User: What is the target?

Expert: It is a bacterial protein of the GIY-YIG nuclease family, or possibly one domain of it.

User: Where does the binder sit? It is an antibody Fv, and these are the sequences.

Target: MSKSTVTYLIHFERPIGNPDNPRGQAQHYIGCATGGHEGFRRRIEEHRKGAGARIMAFVTQTGISWDVVRTWEGTDFQIEKRLKAIHKAKRVCPICSQKKGDK

Starting design: VH: QVQLKESGPGLVAPSQSLSITCTVSGFKLTSYTVNWIRQPPGKGLEWLGMITRDGRTTYNSALKSRLSITKDNSKSQVFLKMNSLQTDDTARYYCARAKRGPGPSRTLDYWGQGTLVTVSA VL: DIQMTQTTSSLSASLGDRVTISCRASHDVIDFLNWYQQKPDGTLKLLIYYATTLQSGVPSRFSGSGSGTDYSLTISNLEQEDVATYFCQQYLGGALTFGGGTKLEIK

The two are predicted to dock like this:
Amino acid sequence: MSKSTVTYLIHFERPIGNPDNPRGQAQHYIGCATGGHEGFRRRIEEHRKGAGARIMAFVTQTGISWDVVRTWEGTDFQIEKRLKAIHKAKRVCPICSQKKGDK
Amino acid sequence: QVQLKESGPGLVAPSQSLSITCTVSGFKLTSYTVNWIRQPPGKGLEWLGMITRDGRTTYNSALKSRLSITKDNSKSQVFLKMNSLQTDDTARYYCARAKRGPGPSRTLDYWGQGTLVTVSA
Amino acid sequence: DIQMTQTTSSLSASLGDRVTISCRASHDVIDFLNWYQQKPDGTLKLLIYYATTLQSGVPSRFSGSGSGTDYSLTISNLEQEDVATYFCQQYLGGALTFGGGTKLEIK
Repeated sequence: MSKSTVTYLIHFERPIGNPDNPRGQAQHYIGCATGGHEGFRRRIEEHRKGAGARIMAFVTQTGISWDVVRTWEGTDFQIEKRLKAIHKAKRVCPICSQKKGDK
Repeated sequence: QVQLKESGPGLVAPSQSLSITCTVSGFKLTSYTVNWIRQPPGKGLEWLGMITRDGRTTYNSALKSRLSITKDNSKSQVFLKMNSLQTDDTARYYCARAKRGPGPSRTLDYWGQGTLVTVSA
Repeated sequence: DIQMTQTTSSLSASLGDRVTISCRASHDVIDFLNWYQQKPDGTLKLLIYYATTLQSGVPSRFSGSGSGTDYSLTISNLEQEDVATYFCQQYLGGALTFGGGTKLEIK
């Protein structure tokens, strides 16, 4: 109960947003689930069904593949860390932090 | 009927480059990610990398300086190139398709039969 | 990278037995875990994905269980066609990694 927060990083197979404005594109989603691993499983299932956050509903409904590529376990104060990571998700993504030349 | 089939050189000398072609049928490369995996004789499986539907690649970090994955969607072919071969690169090389669908997709639902590559003088 | 360990490399059992193959992850993989069967001729087949979900066309005598770092594949009512090597594979993180495999033989 008291240790029950999973913050997670989702990587999309391709960026979404306006292709003519690279700064307006996104390729990651940071989410947070309460209820430990069981709550996390339920949240991932919501995203799979397009029932979760608006960005994830869009990604799922358009058929863009996505993967959970990193998790953090913690307490409710992880919300602040999650908000910071939205701006820098590429830096903490194990896929995107590899060499850029292959993109 | 989903099929993947690897075609490679069989025997390669050390220090040379390996090129393997994965020819697919029953699905479009514009719709599925394809992965490469190898298995040294008598040993386990090692993931090499993948190429997404839109051509983006990710590699096993231990090998990425030597690997290149490309594809030709119109020919239904995925290509693996590995440089600077040594004898410990002897393995059966497989291509495999990742499941498509919403959510996590790094599950390999169809595999080719694999092609043996021997690196020997 | 997350390391996957199958401590039992070889296992012998009789037709009709129930066998359990274990897989341990170096980090909690949160059910992002698959099981594959490799027949003696080298062909590979997906059995179980997301730790417990049976792939279409796979006999129901196969099942997956576990959580966190410890996962298992169970084969009930063992049949001759189950002679194979079984691999677990994780897909959390940036790289896919496999266990070392467990070879199953019939006595």

Expert: The site spans the target's helix around H37, F40, R41 and R48, the strand from W66 to T71, and loops bearing E13, R14 and Q98. Numbering is sequential along each chain, with antibody residues marked VH or VL. Every structure and outcome here is computed, and none rests on a binding measurement. Each step is compared with the reference, the best design so far.

User: What does the first step, VH R53S+R56K with VL D31V, do?

Expert: It is predicted to be deleterious. In the starting design, VH R53 in CDR-H2 forms a salt bridge with target E13 and a hydrogen bond to the G63 backbone, while VL D31 in CDR-L1 pairs with target R41. VH R56 only grazes the target. Serine and valine cannot form salt bridges, a plausible cost, but the variant has no reliable pose to confirm it.

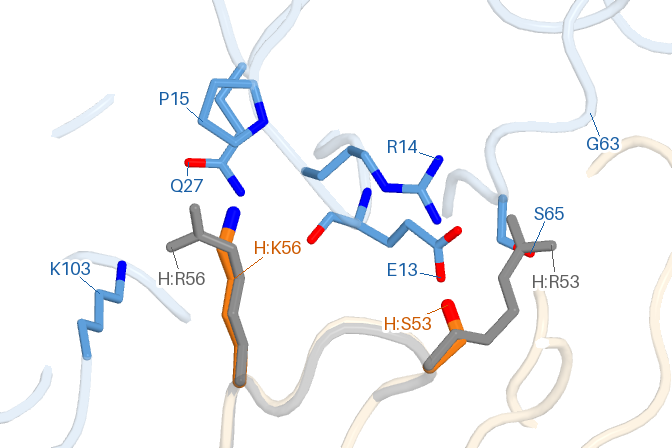
VH R53S+R56K, overlaid on the reference pose near target E13, R14 and G63, with old side chains gray, new ones orange and target residues blue. In every panel, a dashed line is a polar contact in that particular model; the text goes by what most predictions agree on, which may be fewer bonds.

User: What about VH Y59M+S105K+R106K?

Expert: This is predicted to destabilize the complex severely. The backbones of VH Y59 and VH S105 hydrogen-bond to target Q98 and D67 respectively, and VH R106 in CDR-H3 forms a salt bridge with D67. Lysine keeps the charge but lacks arginine's flat, many-donor head, which may matter here. The variant cannot be placed with confidence.

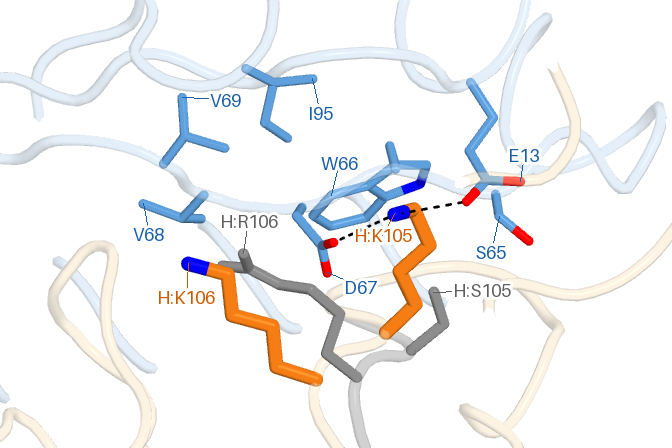
VH S105K+R106K beside target W66, D67 and V68.

User: And VH R53S+G103R with VL D28N+F32M?

Expert: The set is predicted to be very damaging, and leaves no trustworthy pose. VH R53 is removed again, while VH G103, close to target R48 and W66, becomes bulky and positive beside an arginine. VL D28 hydrogen-bonds to target H37, and VL F32 lies against F40 and V68. Any of these changes could contribute.

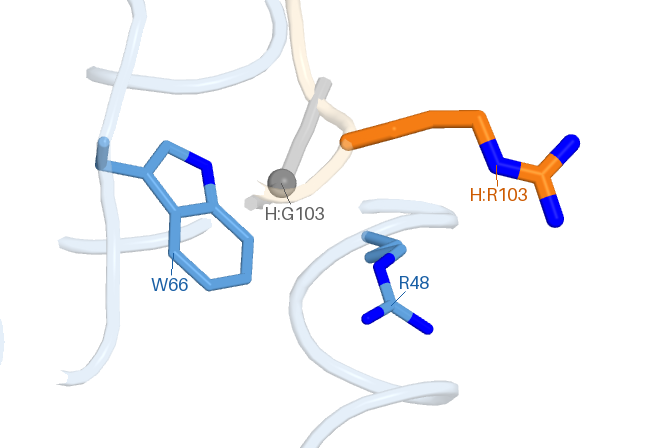
VH G103R near target R48 and W66.

User: How does VH D54Q+P104F with VL D31E fare?

Expert: It is predicted to be strongly deleterious. Glutamine gives up the salt bridge from VH D54 to target R14, phenylalanine replaces a rigid proline resting on target W66, and glutamate lengthens the acid facing target R41. Without a dependable pose, the contacts cannot say which matters.

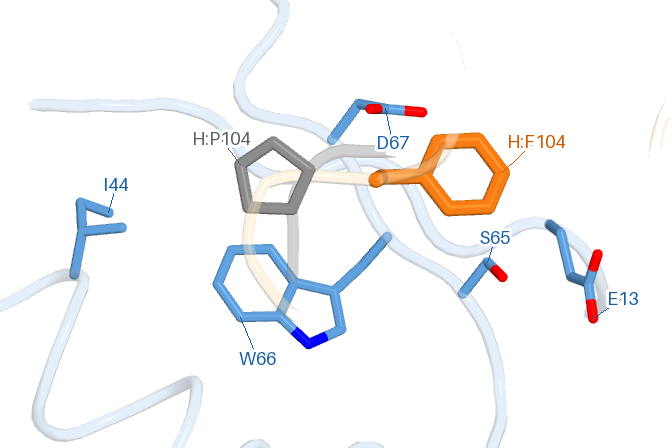
VH P104F overlaid on the reference pose near target I44, W66 and D67.

User: What happens with VH T57Y+P104V and VL D31W+Y50I?

Expert: These edits are predicted to destabilize the complex. VH Y57 finds new packing on target K100 and K103, and VH V104 trades packing on W66 for a backbone hydrogen bond to D67. However, VL W31 touches target R41 without a salt bridge, VL I50 in CDR-L2 loses the tyrosine's contact with R41, and VL G93 loses its backbone bond to target V69. The VL losses may outweigh the VH gains.

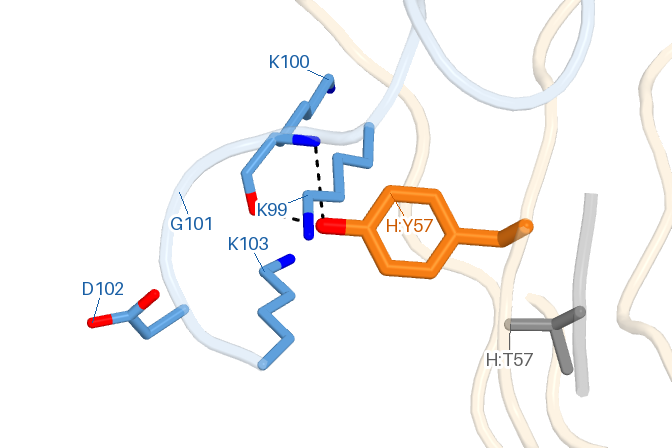
VH T57Y beside target K99, K100 and K103.

User: What does VH D54Y with VL I30Y+G93N do?

Expert: It is predicted to be advantageous, and becomes the reference. VL Y30 keeps the isoleucine's contacts with target H37, F40 and T71, reaches V6 and hydrogen-bonds to E73. Tyrosine seems suited to this largely nonpolar patch with an acid at its rim. VH Y54 exchanges the salt bridge for packing on target E13 and R14 and a hydrogen bond to R14, and VH K64 now touches target Q98. VL N93 loses the backbone bond to target V69, so the tyrosines are the likelier contributors, though neither is tested alone.

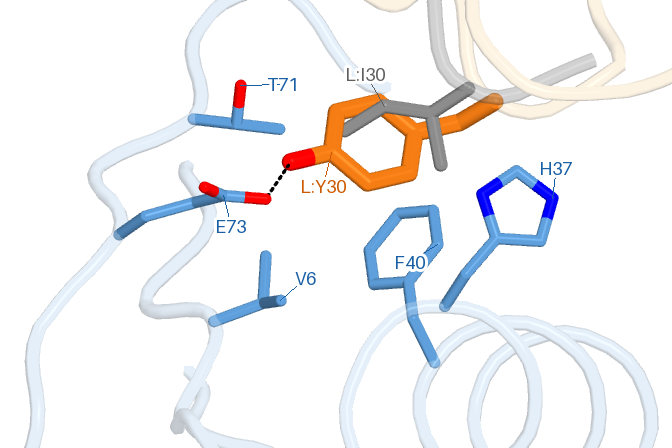
VL I30Y among target V6, H37, F40, T71 and E73.

User: From there, what about VH R56S+R106L with VL Y30I+N93A?

Expert: The combination is predicted to be highly damaging, with no convincing pose. Leucine cannot replace the salt bridge from VH R106 to target D67, and isoleucine at VL 30 gives back the reach to target V6 and E73. VH R56 and VL N93 make only glancing contacts, so they seem less likely causes.

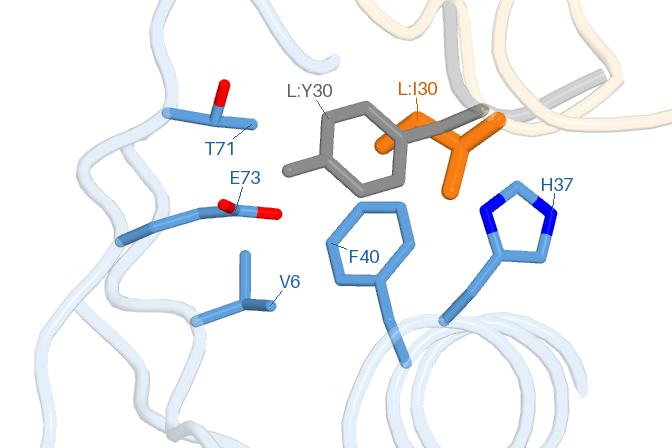
VL Y30I overlaid on the reference pose near target V6, H37, F40 and E73.

User: And VH R100I+S105R with VL V29I?

Expert: That step is predicted to be deleterious. VH S105 sits lightly against target S65 to D67, whereas arginine there comes near target R48, where like charges may repel. VH K64 also loses its contact with target Q98. VH I100 drops a faint contact with target G63, and VL 29 has no stable contact either way.

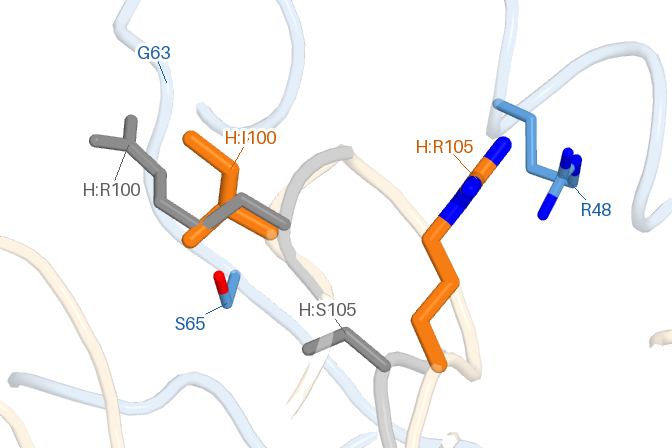
VH R100I+S105R near target R48, G63 and S65.

User: What comes of VH Y54A+Y59A with VL Y50R+Y91W?

Expert: The complex is predicted to be greatly destabilized. Alanine removes the VH Y54 ring from target E13 and R14 and truncates VH Y59 near Q98. VL Y50, which rests on target R48, becomes a like charge, and VL Y91 grows beside target V68. Lost packing and repulsion are only inferences, since no pose is reliable.

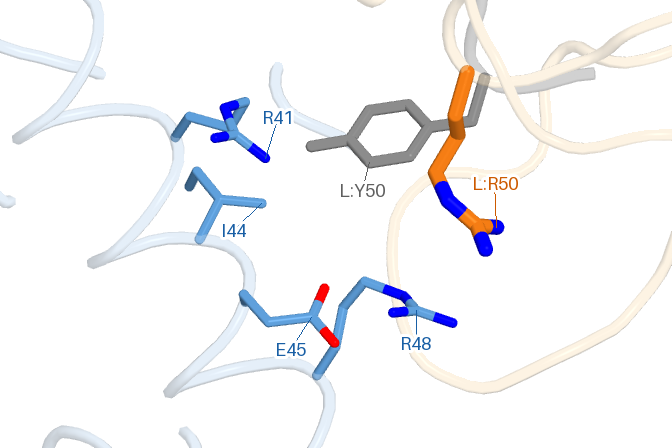
VL Y50R facing target R41, E45 and R48.

User: What about VH T57E+R100I+P102G+P104F?

Expert: This is predicted to be beneficial, and is carried forward as the reference. In CDR-H3, VH G102 swaps packing on target R48 for a backbone hydrogen bond to it. VH F104 keeps contact with R48 and trades W66 packing for a backbone bond to D67, while VH G101 gains one to S65. Removing both prolines may let the loop settle along the target strand.

VH E57 and I100 only brush the target. VH K64 and L67 gain hydrogen bonds near target S97 and K100, and VH R106 loses its packing on D67. VH R100I and P104F each appear earlier in unfavorable sets, so their effects may depend on the accompanying edits.

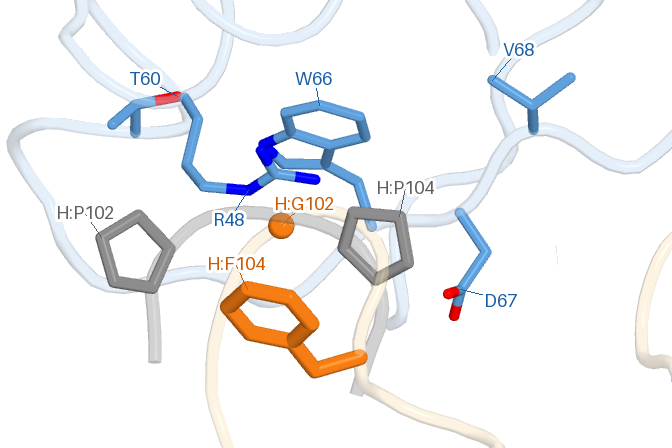
VH P102G+P104F beside target R48, W66 and D67.

User: How does VH G103A+R106T with VL Y50W+L92F do?

Expert: It is predicted to be severely damaging, and no clear pose emerges. VH G103 now bonds backbone to backbone with target W66, where even a methyl group might disturb the fit. Threonine removes the charge and reach of VH R106, which touches target I95. VL Y50, on target R41 and R48, and VL L92, on V68 and T71, both get bulkier.

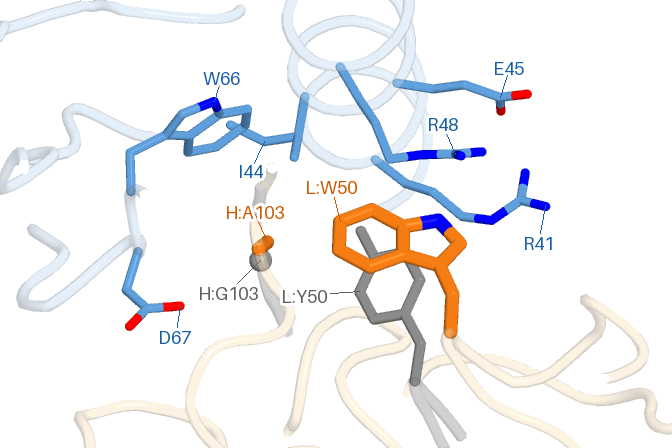
VH G103A and VL Y50W near target R41, R48 and W66.

User: And VH K28S with VL D31E+T53K+L92A?

Expert: These edits are predicted to stabilize the complex, giving a new reference. VL E31 keeps the salt bridge to target R41 and adds packing, as a longer acid can. VL K53 gains a salt bridge to target E45, despite lying near R41 and R48. Those gains may offset the packing on target V68 and T71 that VL A92 gives up, and the contacts with target S97 and K100 lost by VH Y59, K64 and L67. VH 28 makes no steady contact. VL D31E also belongs to an earlier unfavorable set, so it cannot take the credit alone.

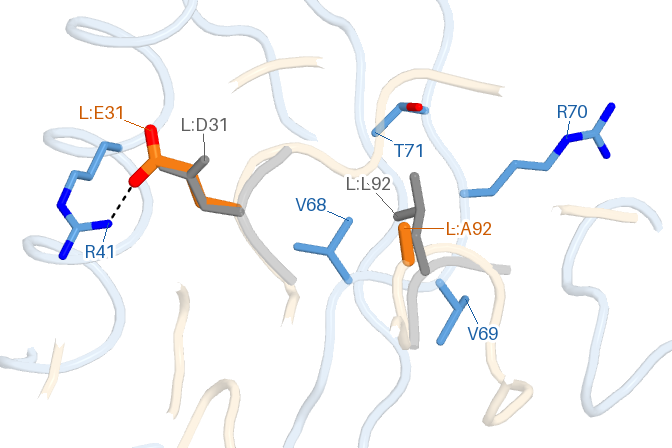
VL D31E+L92A near target R41, V68 and T71.

User: What does VL Y30M+E31Y+F32I+Y50W do?

Expert: It is predicted to be neutral, so the reference stays. VL M30 covers much the same patch but loses the hydrogen bond to target E73. VL Y31 trades the R41 salt bridge for packing on target H37 and R41 and a hydrogen bond to E38. VL I32 keeps target V68 but leaves F40, which VL W50 picks up along with I44, while leaving R41. Gains and losses appear to cancel.

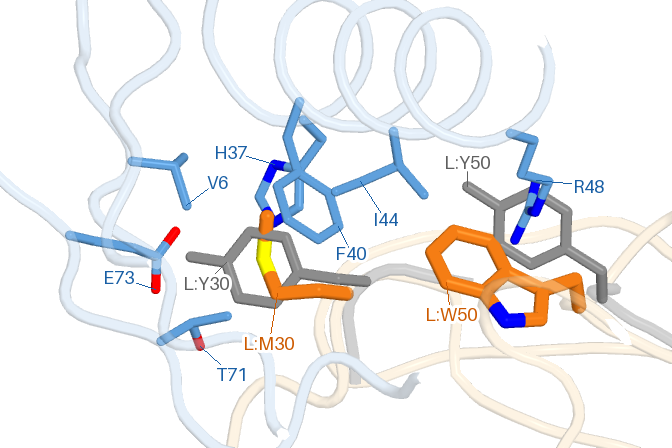
VL Y30M+Y50W against target H37, F40, I44 and R48.

User: What about VH R53G+G101S with VL D28S+Y91F?

Expert: The step is predicted to be strongly deleterious. Glycine erases the bonds from VH R53 to target E13 and G63, and VH G101 acquires a side chain where its backbone meets target S65. VL D28, on target H37, is shortened, and VL Y91, on D67, loses its hydroxyl. The pose is too uncertain to apportion blame.

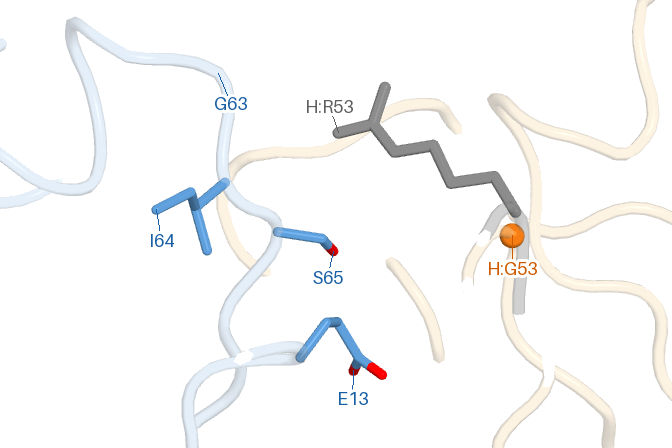
VH R53G near target E13, G63 and S65.

User: And VH Y54E+T58V+G101I+S105T?

Expert: This is predicted to destabilize the complex greatly, with no credible pose. VH 54 swaps its ring for an acid beside target E13 and R14, while VH T58 only skims target I95. Branched side chains at VH 101 and 105 could crowd the backbone bonds to target S65 and D67, and the serine's side-chain bond to D67.

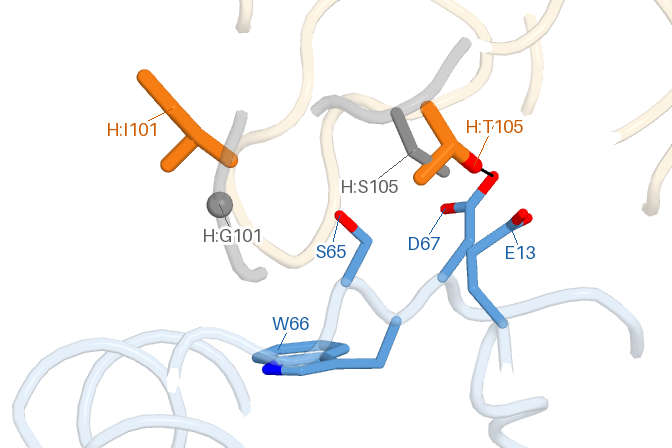
VH G101I+S105T beside target S65, W66 and D67.

User: What happens with VH I100D+G103P and VL G94D?

Expert: They are predicted to be very damaging. Proline restricts the backbone and has no amide hydrogen, which may break the pairing of VH 103 with target W66. The aspartates put charges at positions that lightly touch target S65, for VH 100, and the nonpolar V69 and I95, for VL 94. No dependable pose is available to check this.

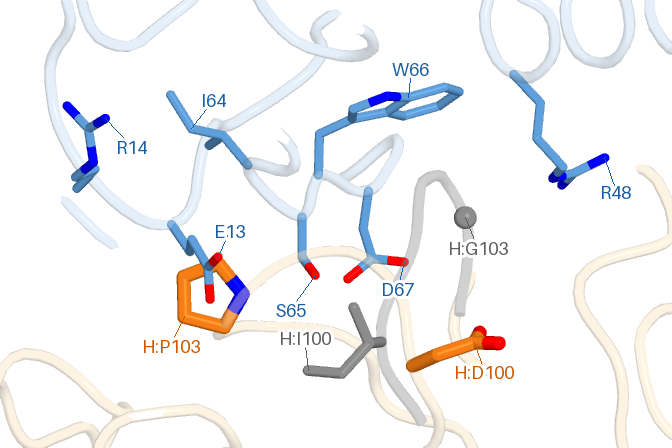
VH I100D+G103P overlaid on the reference pose near target S65, W66 and D67.

User: Which design is best overall?

Expert: It is the current reference, carrying VH K28S+D54Y+T57E+R100I+P102G+P104F and VL I30Y+D31E+T53K+L92A+G93N. It is predicted to be strongly advantageous over the start, with a confidently modelled interface.

Final design: VH: QVQLKESGPGLVAPSQSLSITCTVSGFSLTSYTVNWIRQPPGKGLEWLGMITRYGRETYNSALKSRLSITKDNSKSQVFLKMNSLQTDDTARYYCARAKIGGGFSRTLDYWGQGTLVTVSA VL: DIQMTQTTSSLSASLGDRVTISCRASHDVYEFLNWYQQKPDGTLKLLIYYATKLQSGVPSRFSGSGSGTDYSLTISNLEQEDVATYFCQQYANGALTFGGGTKLEIK

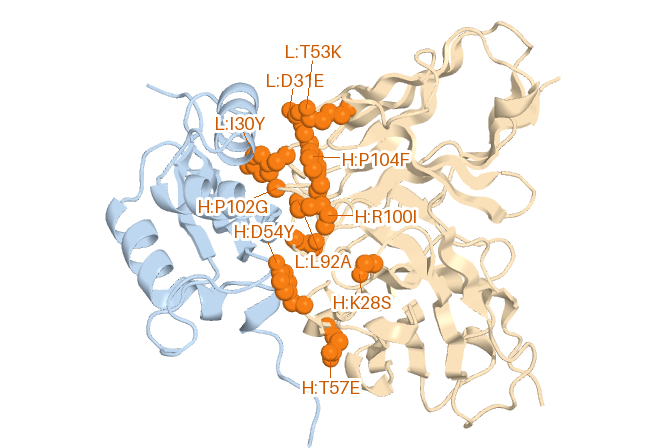
The whole final complex, with the target pale blue, the binder pale orange and side chains that differ from the start as orange spheres.

User: What does this target want from a binder?

Expert: Along the target's S65 to D67 stretch, the predictions favor a CDR-H3 that offers backbone hydrogen bonds: glycines at VH 101 to 103, phenylalanine at VH 104 over R48, and VH S105 and R106 engaging D67. At target E13 and R14, they favor VH R53 with tyrosine at VH 54.

On the helix side, they favor a large side chain such as tyrosine at VL 30, nonpolar packing from VL 32 and 50, an acid at VL 31 for target R41, and lysine at VL 53 for E45. This side appears more adaptable, since a combined replacement of VL 30, 31, 32 and 50 is predicted to be tolerated.

They disfavor replacing VH R53, G101, G103, S105 or R106, and crowding target R48 with arginine at VH 103, VH 105 or VL 50. Every edit comes in a group, so these preferences for individual positions remain inferences.